The starting design was a 93-residue helical minibinder against the flagellar protein FlgN from Bacilli.

Target sequence: MNELRQALTELVGLHRELLSISVEKMEGIKVGNIDSLQPLLTRERKLVQKIEQVEKIRIQLVNNWIEAEEITDAEPTITFILEQMTNETERLELEEVTIELTKVITELKAQEKLNIALINQSMQFVQMSLDLMSPSLKNMNYSNMDKPDVEQPNRSIFDSKA

Starting design: MSEALKELLEKYAELVKKLRDSDDDDDDKNKIVVMLMLLQIQNFYIEDSIENVLKGFSEKIIELGEKILSELLDKDDGDDGDRDRRRRRRRRR

Predicted complex (target, then binder):
Amino acid sequence: MNELRQALTELVGLHRELLSISVEKMEGIKVGNIDSLQPLLTRERKLVQKIEQVEKIRIQLVNNWIEAEEITDAEPTITFILEQMTNETERLELEEVTIELTKVITELKAQEKLNIALINQSMQFVQMSLDLMSPSLKNMNYSNMDKPDVEQPNRSIFDSKA
Amino acid sequence: MSEALKELLEKYAELVKKLRDSDDDDDDKNKIVVMLMLLQIQNFYIEDSIENVLKGFSEKIIELGEKILSELLDKDDGDDGDRDRRRRRRRRR
């Protein structure tokens, strides 16, 4: 069980780093600072890859424990392991890190929801700016070509609808 | 998820095409659109990673973590210097 607790502890740290990057992304999106966002995306990709590697190890450790205990038909979850543990000190330590991981993941989910809303808002602003200054105001016939009901076999863009 | 990602990429390709065809086509607006696309793509990867980790938990543990976070966000709403006073039954927010 010490190896499982260590894997969970590493996952906590990696998700805390990812949360920190997520907060920095929010600030960069607000001001439109492209140069600050590029290195954050690189660090983010590396963290996600490392999380996937540690998660594979965690899953293997759980499956090994279930096989060693000769348990059948069990979901290989950390909650299931916690319910089966008899060493109270080890159980409490594993429970504590599991709760901490859930807490940081929940914070990360909330922060990423804020970031996605800001990204969508920025995209809408770009689209509105283009529509006001675009060839479609200059070229009403051109926008008919771009807005699908005219020449091309399928609708050319998602926002054209018809 | 791959269908949603495909639709996102098609939306951004269309926006880039509009930028290149517009009278206001400049490198700064193109960079913003590409960055917005990359940010959304990596958000899909983060949410997928989160989902995979959460599959190893029960709903009960997830709900507890969300409850704890909700309580922390409520405490973060006001003066944080004296927050321990609210744990006394006499103190009000």

All structures and binding effects were computed, not measured.

The binder's second helix ran along the target, setting Met35, Leu36 and Leu39 against a largely hydrophobic surface that included target Leu41 and Ile119. Its polar middle (Gln40, Gln42, Asn43) formed hydrogen bonds, and Ile50, Val53 and Leu54 gathered around target Ile105. The following loop met target Ile78 and Thr79, while the first and third helices added flanking contacts. Each mutant was compared with the best design so far, called the parent sequence.

## Mutant 1

Ile32Val/Leu54Ile/Ser58Phe changed residues that touched target Ile34, Ile105 and Thr79, respectively. Due to these edits, the predicted interaction was severely undermined, and no reliable pose emerged. Phenylalanine cannot replace serine's side-chain hydrogen bond to target Thr79, which may have contributed.

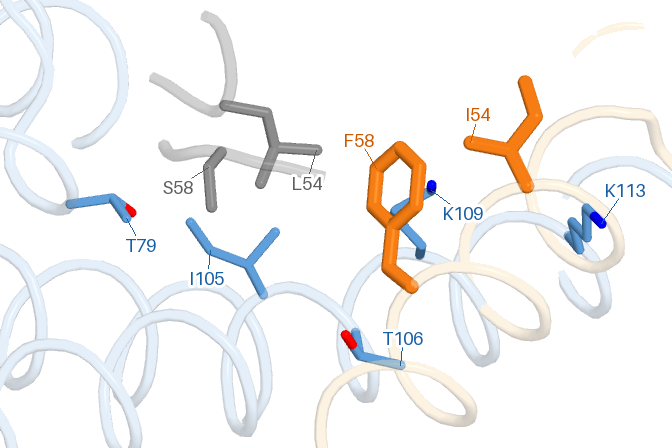
Ser58Phe and Leu54Ile overlaid on the parent pose near target Thr79, Ile105 and Lys109, with old side chains gray, new ones orange and target residues blue. The close-ups each come from a single predicted structure, whose polar contacts are dashed; the description keeps to bonds found in a majority of the models.

## Mutant 2

Glu14Asp/Gly56Ala/Leu72Tyr altered two marginal contacts and a glycine whose backbone hydrogen-bonded to that of target Ile78. For this variant, modelled binding deteriorated sharply. The binder could not be placed with confidence. Gly56 ends the second helix, where it may adopt a backbone conformation difficult for other residues.

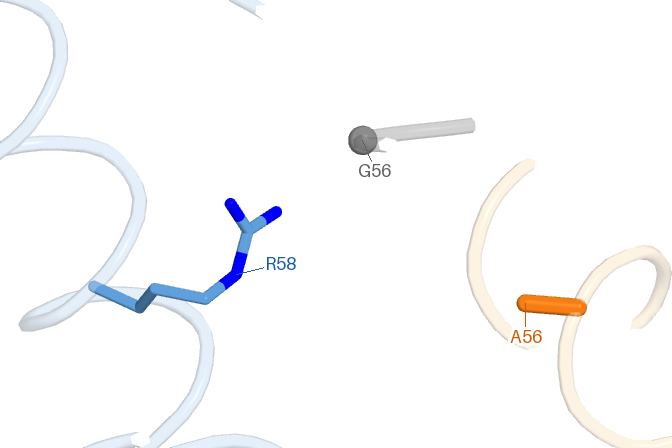
Gly56Ala overlaid on the parent pose beside target Arg58.

## Mutant 3

Asp24Glu/Gly56Tyr changed the same glycine and a loop residue with no lasting target contact. Once these edits were introduced, the design became a far weaker predicted binder, with no dependable pose. Both small and large replacements had now accompanied losses, suggesting that this turn needs glycine.

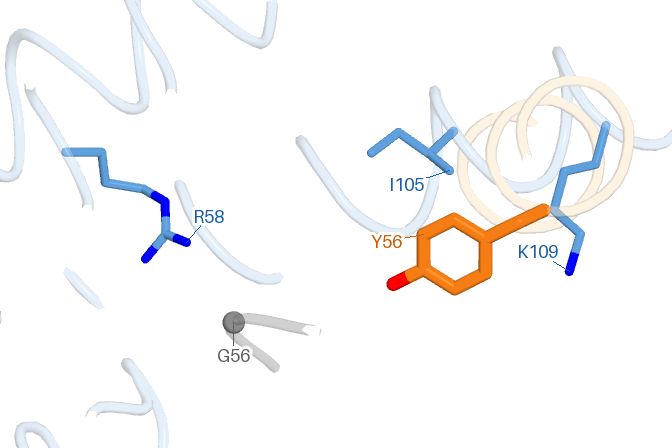
Gly56Tyr overlaid on the parent pose with target Arg58, Ile105 and Lys109.

## Mutant 4

Gln40Glu/Asn43Ala replaced the hydrogen-bond partners of target Asn120 and Glu112. The pair rendered the binder neither more nor less potent in predicted binding. In a shifted pose both bonds vanished, while Glu40 still rested on target Ile119 and Ala43 on target Ile116. Those bonds apparently offered little net benefit.

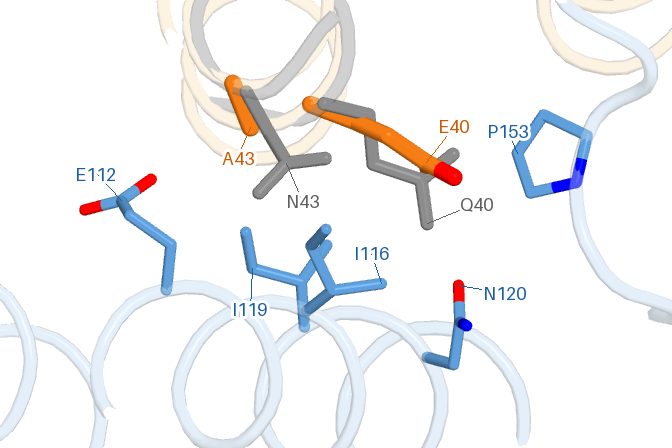
Gln40Glu/Asn43Ala with target Glu112, Ile116, Ile119 and Asn120.

## Mutant 5

Tyr45Ile/Asn52Gln/Ile68Leu changed two residues that grazed target Val48 and Glu55, and one that lay against target Lys103. Under these edits, computed affinity held steady. The light contacts persisted and Leu68 lost steady contact, so these positions seemed peripheral.

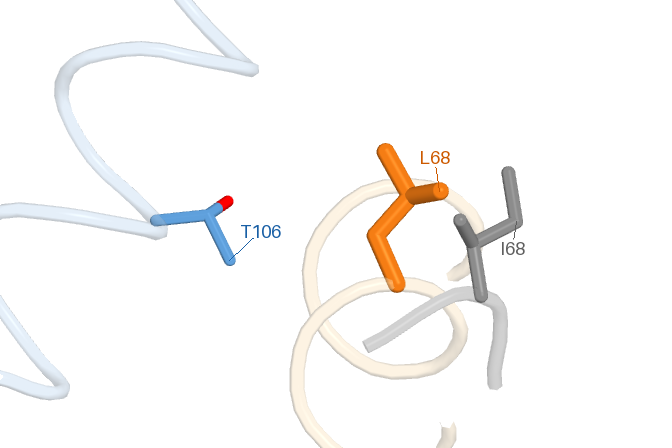
Ile68Leu near target Thr106, with the old binder overlaid on the new pose.

## Mutant 6

Leu39Glu/Ser49Ile/Ile68Glu replaced a leucine nestled among target Lys25, Ile29, Leu41 and Ile119, a serine skimming target Val48 and Ile51, and the isoleucine on target Lys103. Due to these edits, the modelled interaction was undermined.

The pose shifted, Ile49 gained packing, and Glu68 made only faint contact. Glu39 formed a salt bridge with target Lys25, but gave up the hydrophobic contacts and approached the like charge of target Glu44. The salt bridge probably could not repay those costs.

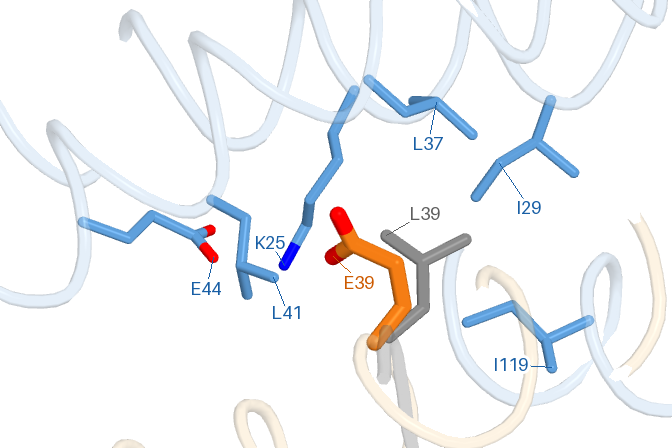
Leu39Glu among target Lys25, Ile29, Leu41, Glu44 and Ile119.

## Mutant 7

Leu19Phe/Ser49Gly/Glu66Ala altered contacts with target Leu130 and Thr106, along with the lightly engaged Ser49. For this variant, predicted binding deteriorated, and the pose was uncertain. A mid-helix glycine may have loosened the main binding helix, though its effect was not isolated.

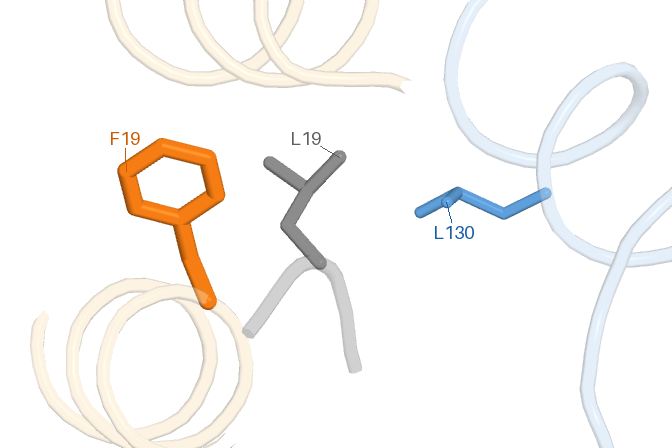
Leu19Phe overlaid on the parent pose beside target Leu130.

## Mutant 8

Glu14Phe/Leu39Met/Gly65Asn changed the marginal Glu14, the enclosed Leu39, and a glycine that brushed target Thr102 and Thr106. With these edits introduced, the design became a much weaker predicted binder. No trustworthy pose was available to explain why. Methionine may have fitted less well than leucine, or asparagine may have crowded the third helix against the target.

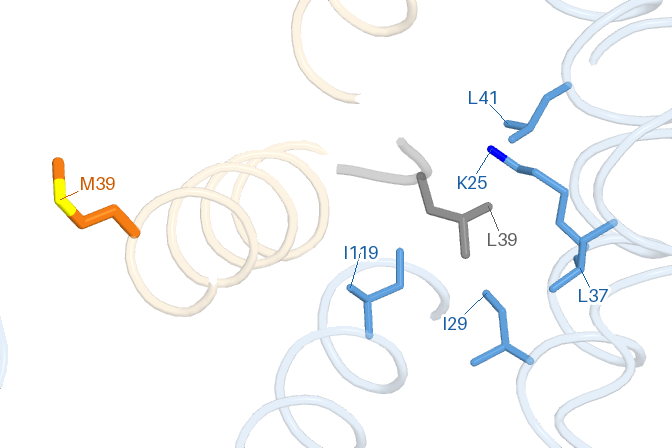
Leu39Met overlaid on the parent pose among target Lys25, Ile29, Leu37, Leu41 and Ile119.

## Mutant 9

Leu19Ala/Ile61Glu replaced one side chain resting on target Leu130 and another on target Thr98 and Thr102. The edits left the binder about equally potent in modelled binding. Ala19 still reached target Leu130, Glu61 hydrogen-bonded to target Thr79, and binder Lys18 gained a salt bridge with target Asp131. New polar contacts may have offset the lost hydrophobic surface.

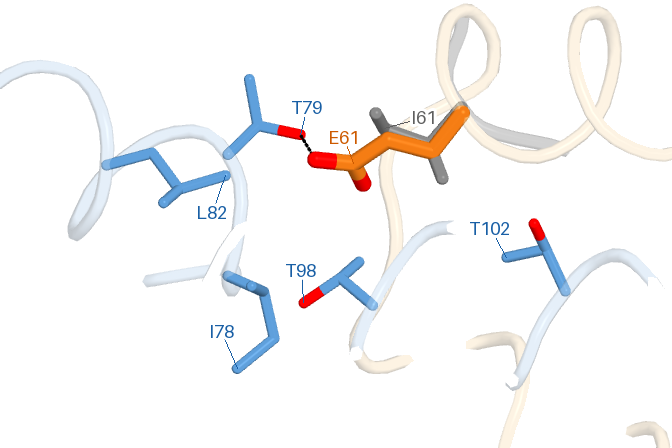
Ile61Glu with target Ile78, Thr79, Thr98 and Thr102.

## Mutant 10

Leu15Ala/Tyr45Ala/Ile50Gly trimmed two lightly engaged residues and removed the side chain lying across target Ile105, Leu108 and Lys109. Under these edits, predicted affinity went down steeply, leaving no clear pose. Ile50Gly was the likeliest cause, since glycine both removes packing and tends to destabilize helices.

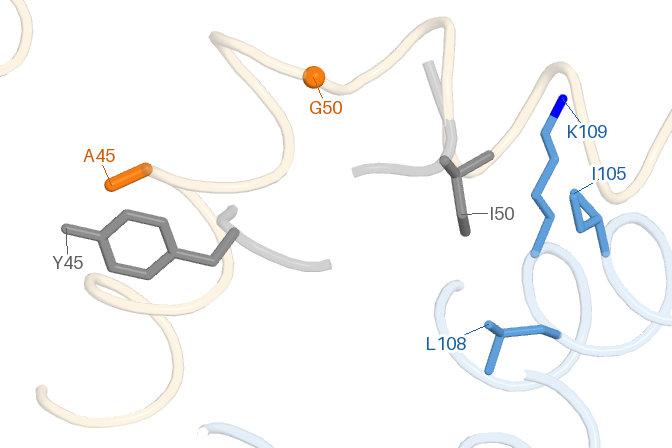
Ile50Gly and Tyr45Ala overlaid on the parent pose with target Ile105, Leu108 and Lys109.

## Mutant 11

Gln42Glu/Glu66Tyr changed a glutamine hydrogen-bonded to target Leu41, Glu44 and Arg45, and a glutamate against target Thr106. The computed interaction was essentially undisturbed. The pose shifted and Tyr66 only grazed that threonine. Glu42 formed a salt bridge with target Arg45 but sat near target Glu44, so attraction and repulsion may have cancelled.

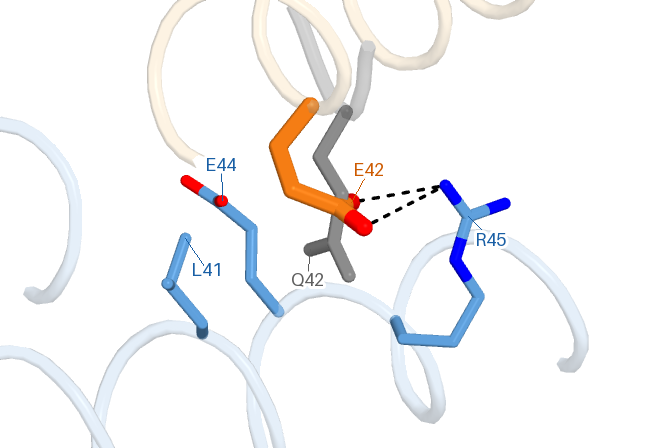
Gln42Glu with target Leu41, Glu44 and Arg45.

## Mutant 12

Lys18Ile/Ile50Tyr altered a lysine without steady contact and the isoleucine on target Ile105, Leu108 and Lys109. For this variant, expected binding deteriorated greatly, and no convincing pose remained. Together with mutant 10, this suggested that position 50 suits a medium aliphatic side chain, with glycine too small and tyrosine too bulky.

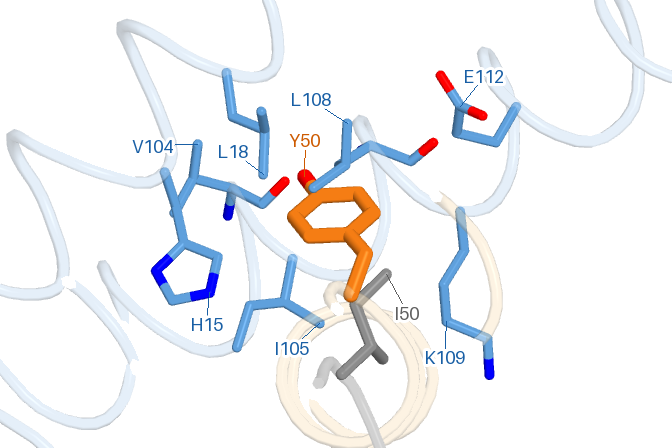
Ile50Tyr overlaid on the parent pose near target His15, Leu18, Ile105, Leu108 and Lys109.

## Mutant 13

Asp26Thr/Val33Leu/Leu69Ala changed an unengaged loop residue, a valine just reaching target Val126, and a leucine on target Thr106 and Glu107. Once these edits were introduced, the design became a tighter predicted binder and replaced the starting design as the parent sequence.

In a shifted pose, Thr26 met target Leu130 and Met133, and Leu33 settled on target Met123 and Val126. Binder Lys29 and Asn30 joined the same patch. Covering this hydrophobic stretch probably outweighed the lighter contact of Ala69 and the loss of Asn43's hydrogen bond.

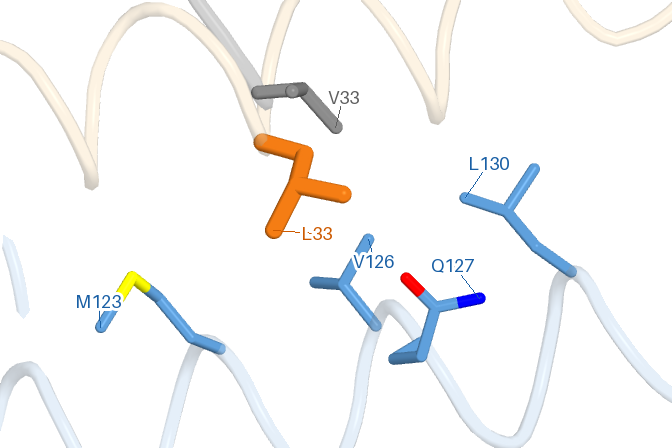
Val33Leu with target Met123, Val126, Gln127 and Leu130.

## Mutant 14

Ile46Phe/Ile68Leu/Leu72Ala replaced an isoleucine against target Glu44 and Glu112, and two third-helix residues by target Lys103. The edits rendered the binder less potent in predicted binding.

Phe46 reached target Leu18, Leu108 and Glu112 as the pose shifted. Leu68 lay on target Lys103, but Ala72 lost that contact. Since Ile68Leu had been tolerated in mutant 5, the bulky ring or the shortened residue 72 seemed more likely responsible.

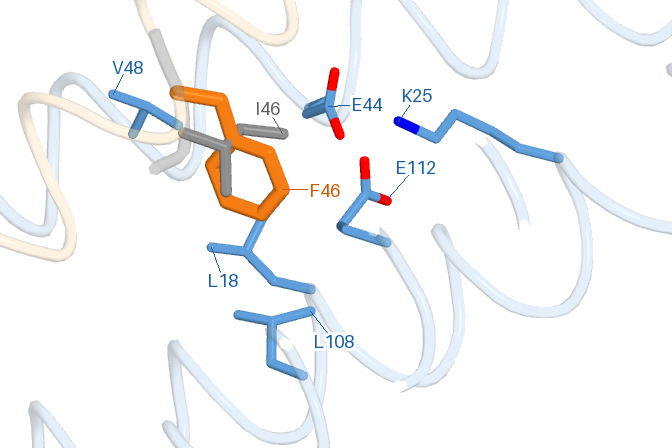
Ile46Phe among target Leu18, Glu44, Leu108 and Glu112.

## Mutant 15

Asn30Tyr/Glu51Asp changed an asparagine on target Leu130 and a glutamate salt-bridged to target Lys109. Under these edits, predicted affinity went up greatly, and both were carried into the parent sequence.

Tyr30 stayed on target Leu130, while Asp51 lost the salt bridge. Binder Lys29, Met37 and Leu39 gained contacts with target Val126, Met123 and Ile119, respectively. An aromatic ring plausibly covered the leucine better than a small amide, although neither edit was tested alone.

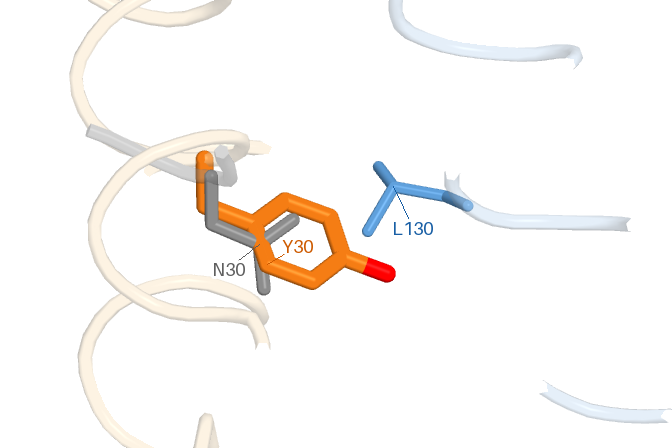
Asn30Tyr beside target Leu130.

## Mutant 16

Leu33Met/Glu47Ile/Ala69Gly replaced the leucine on target Met123 and Val126, a glutamate skimming target Lys109 and Glu112, and an alanine now against target Lys103 and Thr106. Due to these edits, the predicted interaction was badly undermined.

Met33 and Ile47 both gained contacts, but Gly69 touched only lightly. Binder Thr26 lost target Leu130, and binder Met35 lost target Leu37 and Leu41. These hydrophobic losses, perhaps with a third helix loosened by glycine, may explain the decline.

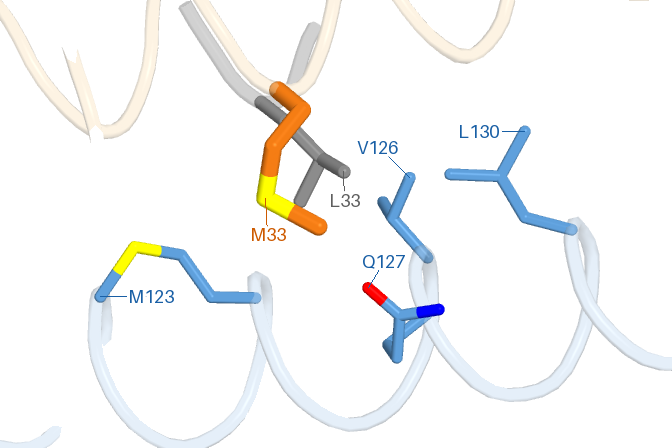
Leu33Met with target Met123, Val126, Gln127 and Leu130.

## The resulting design

The best design was mutant 15, which carried Asp26Thr/Asn30Tyr/Val33Leu/Glu51Asp/Leu69Ala and was predicted to bind far better than the start.

Final sequence: MSEALKELLEKYAELVKKLRDSDDDTDDKYKILVMLMLLQIQNFYIEDSIDNVLKGFSEKIIELGEKIASELLDKDDGDDGDRDRRRRRRRRR

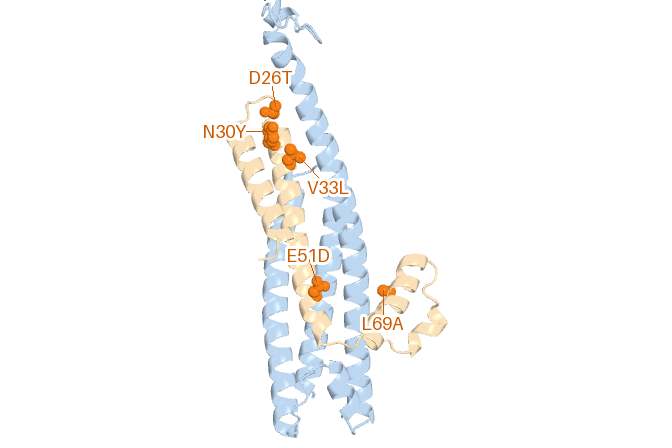
The final complex, with the target pale blue, the binder pale orange and side chains that differ from the start as orange spheres.

The predictions favored a long second helix with hydrophobic contacts at both ends. Met35, Leu36 and Leu39 covered the surface around target Leu41 and Ile119, while Ile50, Val53 and Leu54 surrounded target Ile105. Gly56, Phe57 and Ser58 supplied a turn, an aromatic ring and a hydroxyl at target Ile78 and Thr79. Both improvements extended coverage of the target helix from Met123 to Met133, with threonine at binder position 26, tyrosine at 30 and leucine at 33. Polar positions 40, 42 and 43 were more forgiving, and new salt bridges brought no evident gain.

Because edits always came in groups, individual preferences remain inferences. The predictions favored keeping Leu39, Ile50, Gly56 and Ser58, and avoiding charge at 39, aromatic bulk at 46, 50 or 58, and new glycines within the helices.